# Fitting a minibinder to the loops of a bacterial NAD(P)-binding domain

The site posed a problem of shape and solvation: a binder had to cover an uneven surface, built mostly from loops, where nonpolar side chains and prolines lay beside aspartates and exposed backbone. The target was a bacterial NAD(P)-binding domain-containing protein, and the binder a 64-residue minibinder. All structures and changes in binding described here were computed, not measured.

Target sequence: MKQKIAVIGATGLVGNATVLELAARGHHVTAFARNVDKVVQNDNVTAIATDVNSPNFAEKLKGFDAVVSAFNAGWSNPNLAQDIKIAYGNILPAVKNADVPYFLVIGGAGSLNVAPNLQLVDTPDFPADVYPAADAVRVLLNELRPRRDINWAFLSPAAMFAVAPVTFERSGKYQIGQDDVILDKNGAPADISVADLACAIADDVEKKAHLFQRFTVAAV

Starting binder: SFSAKRIKEEAEALMAKFDEDPGTRDEAYNRLEALKKELYANLTLGNFILYIQISIAKRYLKSQ

The starting binder met the target through Tyr40 in helix 2, loop residues Leu43 and Leu45, and one face of helix 3. Each step was compared with the parent sequence, meaning the best design up to that point.

## 1. Phe48Val and Arg59Val

The Phe48Val/Arg59Val variant was predicted to be a far weaker binder than the parent sequence. In helix 3, Phe48 had rested against target Leu120, Ala159, Met160 and Pro189, while Arg59 only grazed target Trp75. The variant could not be placed reliably. Losing the broad aromatic ring was the likelier cause, although neither mutation was tested alone.

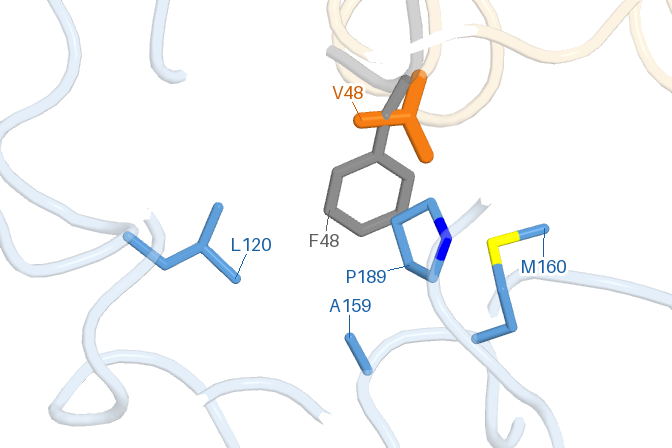
Phe48Val laid onto the parent pose, with the old side chain gray, the new one orange, and target Leu120, Ala159, Met160 and Pro189 blue. Here and below, any dashes link polar atoms that lie close in one sampled model; only those that persist from model to model count as bonds in the text.

## 2. Ile49Trp

Ile49Trp sent predicted binding sharply downward. Ile49, in helix 3, had lain against target Asp125 and Phe126, and with tryptophan no dependable complex emerged. The indole may have been too bulky to sit against this target loop.

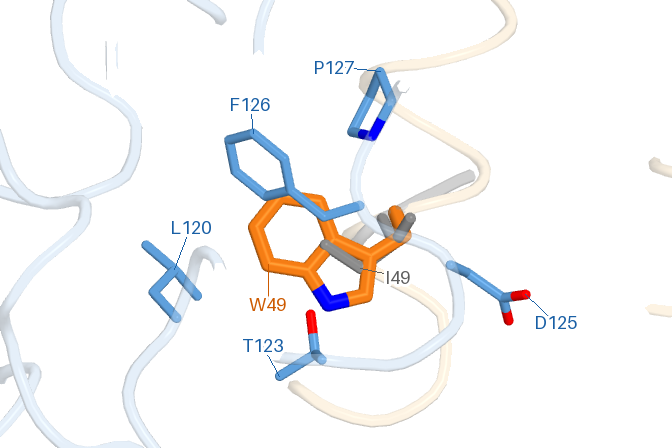
Ile49Trp beside target Thr123, Asp125, Phe126 and Pro127.

## 3. Leu43Trp and Leu45Val

Together, Leu43Trp and Leu45Val rendered the binder much less potent in modelled binding. From the binder's loop, Leu43 had contacted target Met160 and Ala188, and Leu45 had reached target Val114, Leu183 and Pro189. The variant's placement was uncertain, so crowding at one position could not be separated from lost reach at the other.

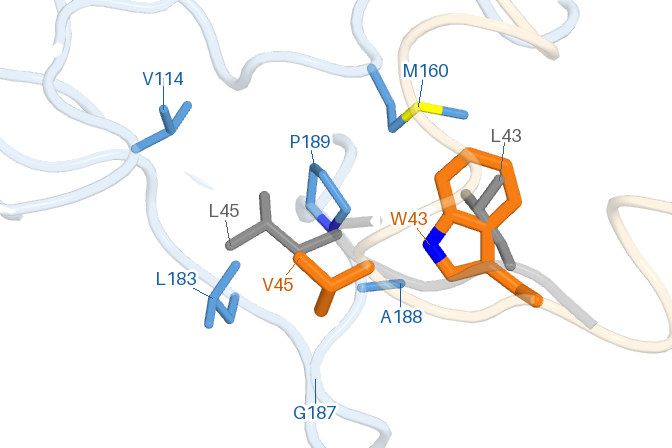
Leu43Trp and Leu45Val laid onto the parent pose, near target Val114, Met160, Leu183 and Pro189.

## 4. Thr44Asp

The Thr44Asp variant was expected to bind about as well as the parent sequence, and was not kept. Either residue at this loop position only brushed target Gly187, Ala188 and Pro189, which probably explained why a negative charge was tolerated.

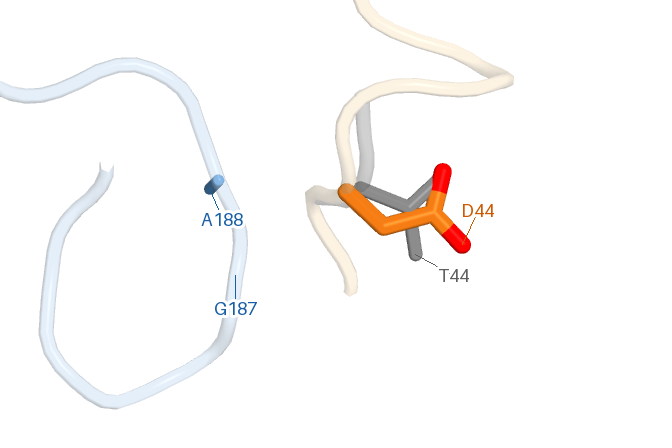
Thr44Asp next to target Gly187 and Ala188.

## 5. Tyr51Arg

Tyr51Arg severely undermined the predicted interaction. The tyrosine, in helix 3, had covered target Met160, Val163 and Ala164, whereas the arginine variant found no convincing binding position. A flexible, charged side chain was presumably a poor substitute for a ring on this nonpolar patch.

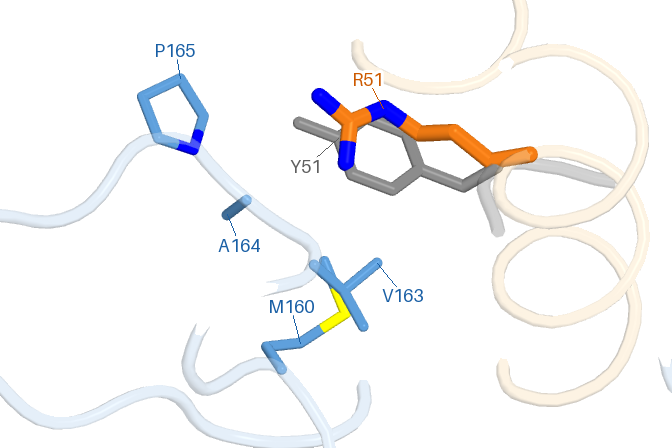
Tyr51Arg with target Met160, Val163, Ala164 and Pro165.

## 6. Ile56Val

Ile56Val left the binder's computed hold on the target tighter. In helix 3, isoleucine had touched target Pro127 and Val130; valine kept Pro127 and met Asp129 instead of Val130. Binder Ile49 also gained contact with target Thr123, suggesting that the helix had settled a little differently. This variant became the parent sequence.

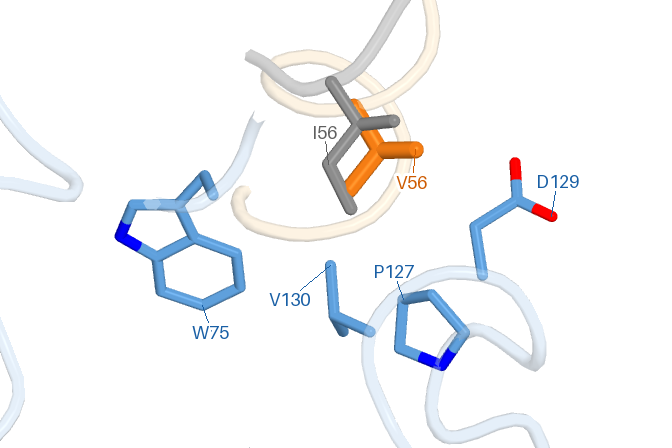
Ile56Val among target Trp75, Pro127, Asp129 and Val130.

## 7. Leu45Phe

The Leu45Phe variant was modelled as a far weaker binder than the parent sequence. Phenylalanine still reached target Val114, Leu183 and Pro189, but the backbone hydrogen bond between binder residue 45 and target Gly187 disappeared. Binder Tyr40 and Phe48 both lost target Met160, and Phe48 also lost Ala159. The larger ring appeared to push the binder out of register.

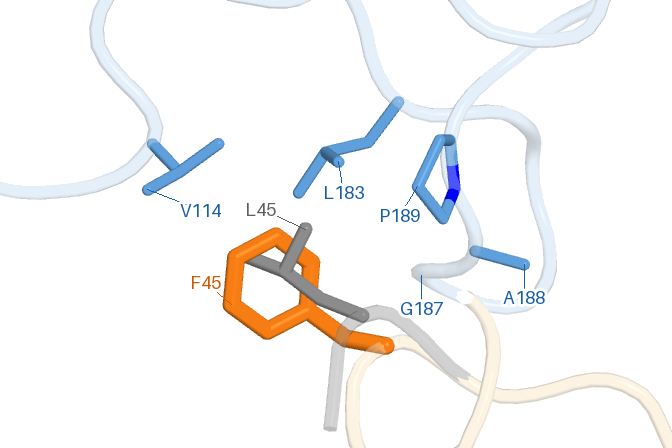
Leu45Phe with target Val114, Leu183, Gly187 and Pro189.

## 8. Glu12Gln

With Glu12Gln, the direction of predicted binding was upward. Neither residue at this helix 1 position contacted the target consistently. Elsewhere, binder Leu43, Gln53 and Val56 gained target Pro189, Pro127 and Val130, respectively, while binder Tyr40 lost target Ala164. The contacts did not explain how removing the charge produced these shifts. Gln12 was carried forward.

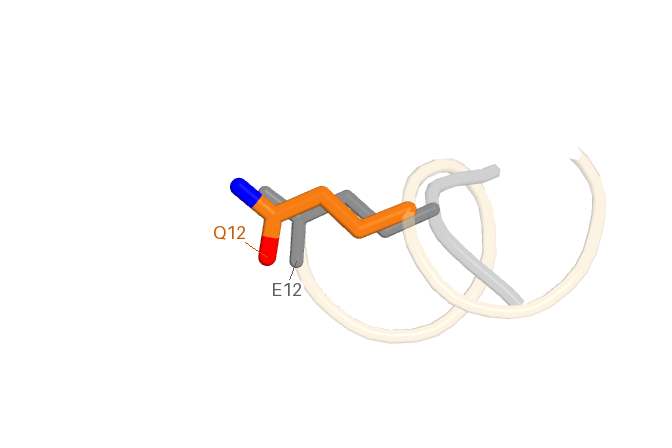
Glu12Gln, with no target residue close enough to be drawn.

## 9. Ile52Met and Ser55Val

Ile52Met and Ser55Val, both in helix 3, raised the binder's predicted potency. Ile52 had contacted target Trp75 and Pro127, whereas Met52 lay against Phe126 and Pro127. Binder residue 55 only skimmed target Val163, before and after. Binder Lys36 lost its hydrogen bond to the Val163 backbone, and binder Leu43 and Tyr51 lost target Pro189 and Ala164, respectively.

Flexible methionine may have followed the target loop better, or valine may have suited its nonpolar neighbour, but neither effect was isolated. Both mutations entered the parent sequence.

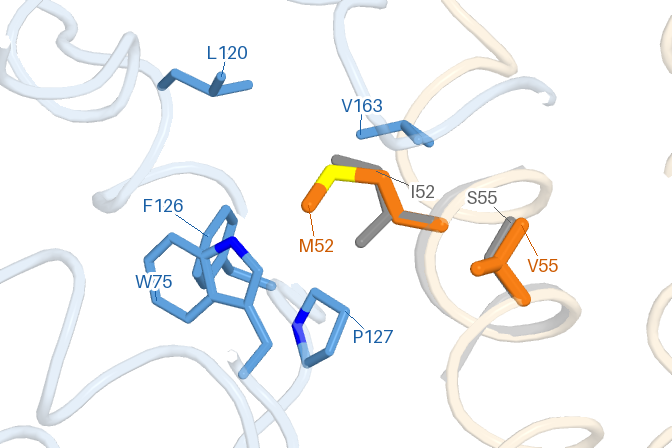
Ile52Met and Ser55Val with target Trp75, Phe126, Pro127 and Val163.

## 10. Tyr51Phe

Versus the parent sequence, the Tyr51Phe variant was predicted to be about an equally good binder. Phenylalanine preserved the contacts with target Met160 and Val163, implying that the ring mattered more than the hydroxyl. Tyr51 was retained.

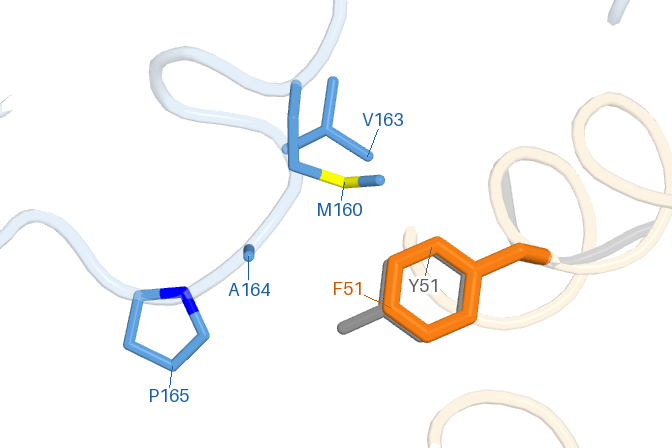
Tyr51Phe beside target Met160, Val163, Ala164 and Pro165.

## 11. Leu45Gln and Val55Thr

With Leu45Gln and Val55Thr, the modelled interaction was badly undermined, and no trustworthy pose remained. Binder Leu45 had nestled against target Val114, Leu183 and Pro189 and shared a backbone hydrogen bond with Gly187, while Val55 had scarcely reached target Val163. Burying a polar amide among nonpolar side chains seemed the greater liability, though threonine could have contributed.

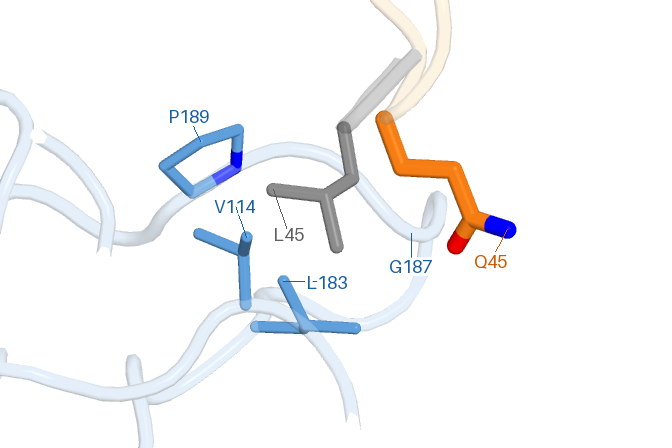
Leu45Gln laid onto the parent pose, near target Val114, Leu183, Gly187 and Pro189.

## 12. Val56Phe

Val56Phe left the predicted hold on the target about as it was. The ring kept target Pro127, gave up Asp129, and reached Trp75 and Val130. The position evidently had room, so smaller size alone was unlikely to explain the gain in step 6. Val56 stayed.

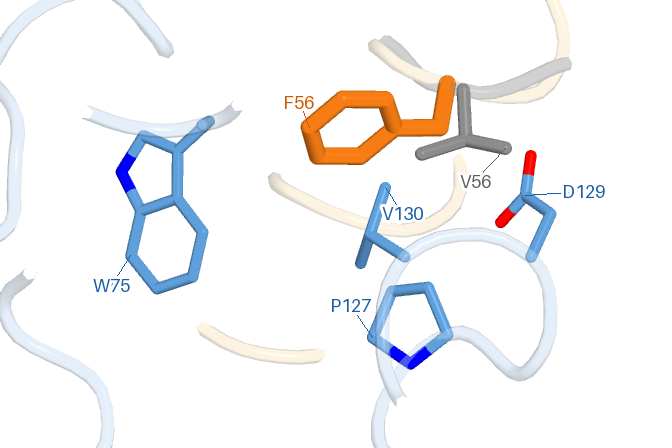
Val56Phe among target Trp75, Pro127, Asp129 and Val130.

## 13. Tyr51Ile

The Tyr51Ile variant was computed to be a much weaker binder than the parent sequence. Isoleucine touched target Val163 but not Met160. Binder Leu45 lost its backbone hydrogen bond with target Gly187, although binder Tyr40 regained target Ala164. Taken with the arginine and phenylalanine variants, this suggested that position 51 needed the reach and flat face of an aromatic ring.

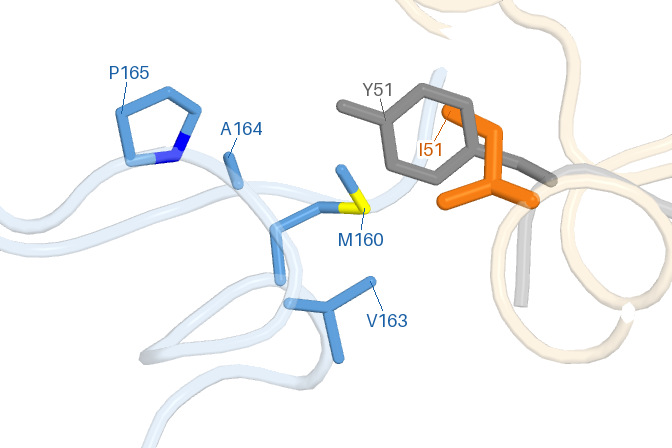
Tyr51Ile with target Met160, Val163, Ala164 and Pro165.

## 14. Thr44Val

Thr44Val moved predicted binding in no clear direction and was not kept. Valine made the same glancing contacts with target Gly187, Ala188 and Pro189, and also brushed Asn186. As with aspartate, the side chain seemed too peripheral to matter.

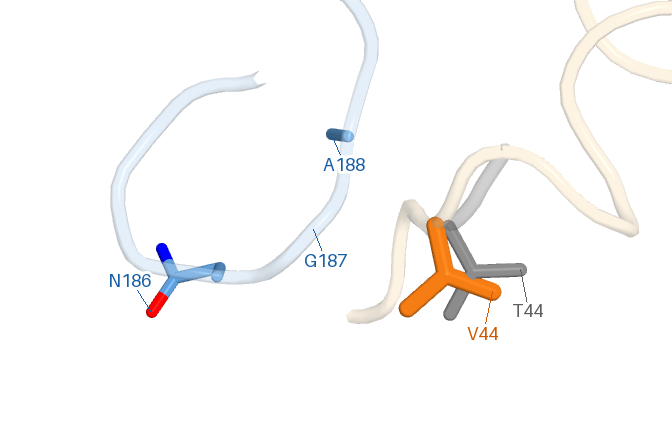
Thr44Val next to target Asn186, Gly187 and Ala188.

## 15. Leu45Val

Leu45Val rendered the binder far less potent in predicted binding. The shorter side chain kept target Leu183 and Pro189 but lost Val114, and the backbone hydrogen bond with Gly187 went too. A renewed contact between binder Tyr51 and target Ala164 did not compensate. Valine alone might therefore have accounted for step 3, leaving the effect of Leu43Trp unknown.

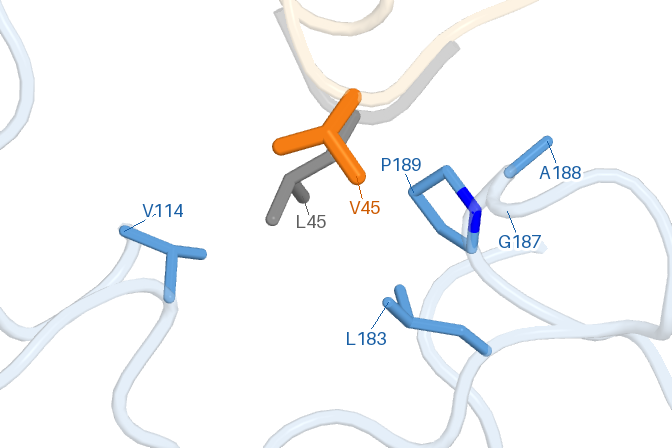
Leu45Val with target Val114, Leu183, Gly187 and Pro189.

## The best design and what the predictions favored

The best design came from step 9 and carried Glu12Gln, Ile52Met, Ser55Val and Ile56Val. It was predicted to bind far better than the start, through a confidently modelled interface.

Final sequence: SFSAKRIKEEAQALMAKFDEDPGTRDEAYNRLEALKKELYANLTLGNFILYMQIVVAKRYLKSQ

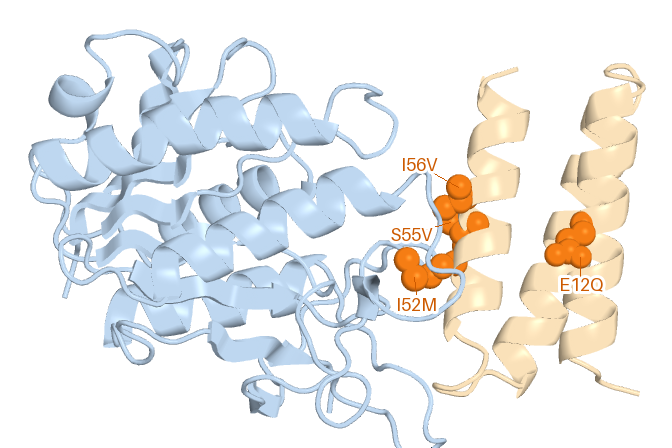
The final complex, with the target pale blue, the binder pale orange, and side chains that differ from the start as orange spheres.

The predictions favored a closely fitted nonpolar face. At binder position 45, leucine appeared to have the shape to span target Val114, Leu183 and Pro189 while preserving the backbone bond to Gly187. At 51, tyrosine or phenylalanine suited target Met160 and Val163. Binder Phe48 covered target Leu120, Ala159, Met160 and Pro189, while Ile49 and Met52 lined the target loop around Phe126, although the evidence for Phe48 and Met52 came from paired mutations.

Around this face, binder Lys8 formed a salt bridge with target Asp125, and binder Gln53 and Arg59 hydrogen-bonded to the backbones of target Asp125 and Ala162, respectively. None of these was tested alone. Binder position 44 tolerated aspartate or valine, position 56 did similarly with valine or phenylalanine, and position 12 favored glutamine over glutamate.

The predictions argued against shortening or enlarging Leu45, replacing the ring at 51 with a charged or branched side chain, and placing tryptophan at 49. With less certainty, they also disfavored a polar residue at 45 and a small one at 48.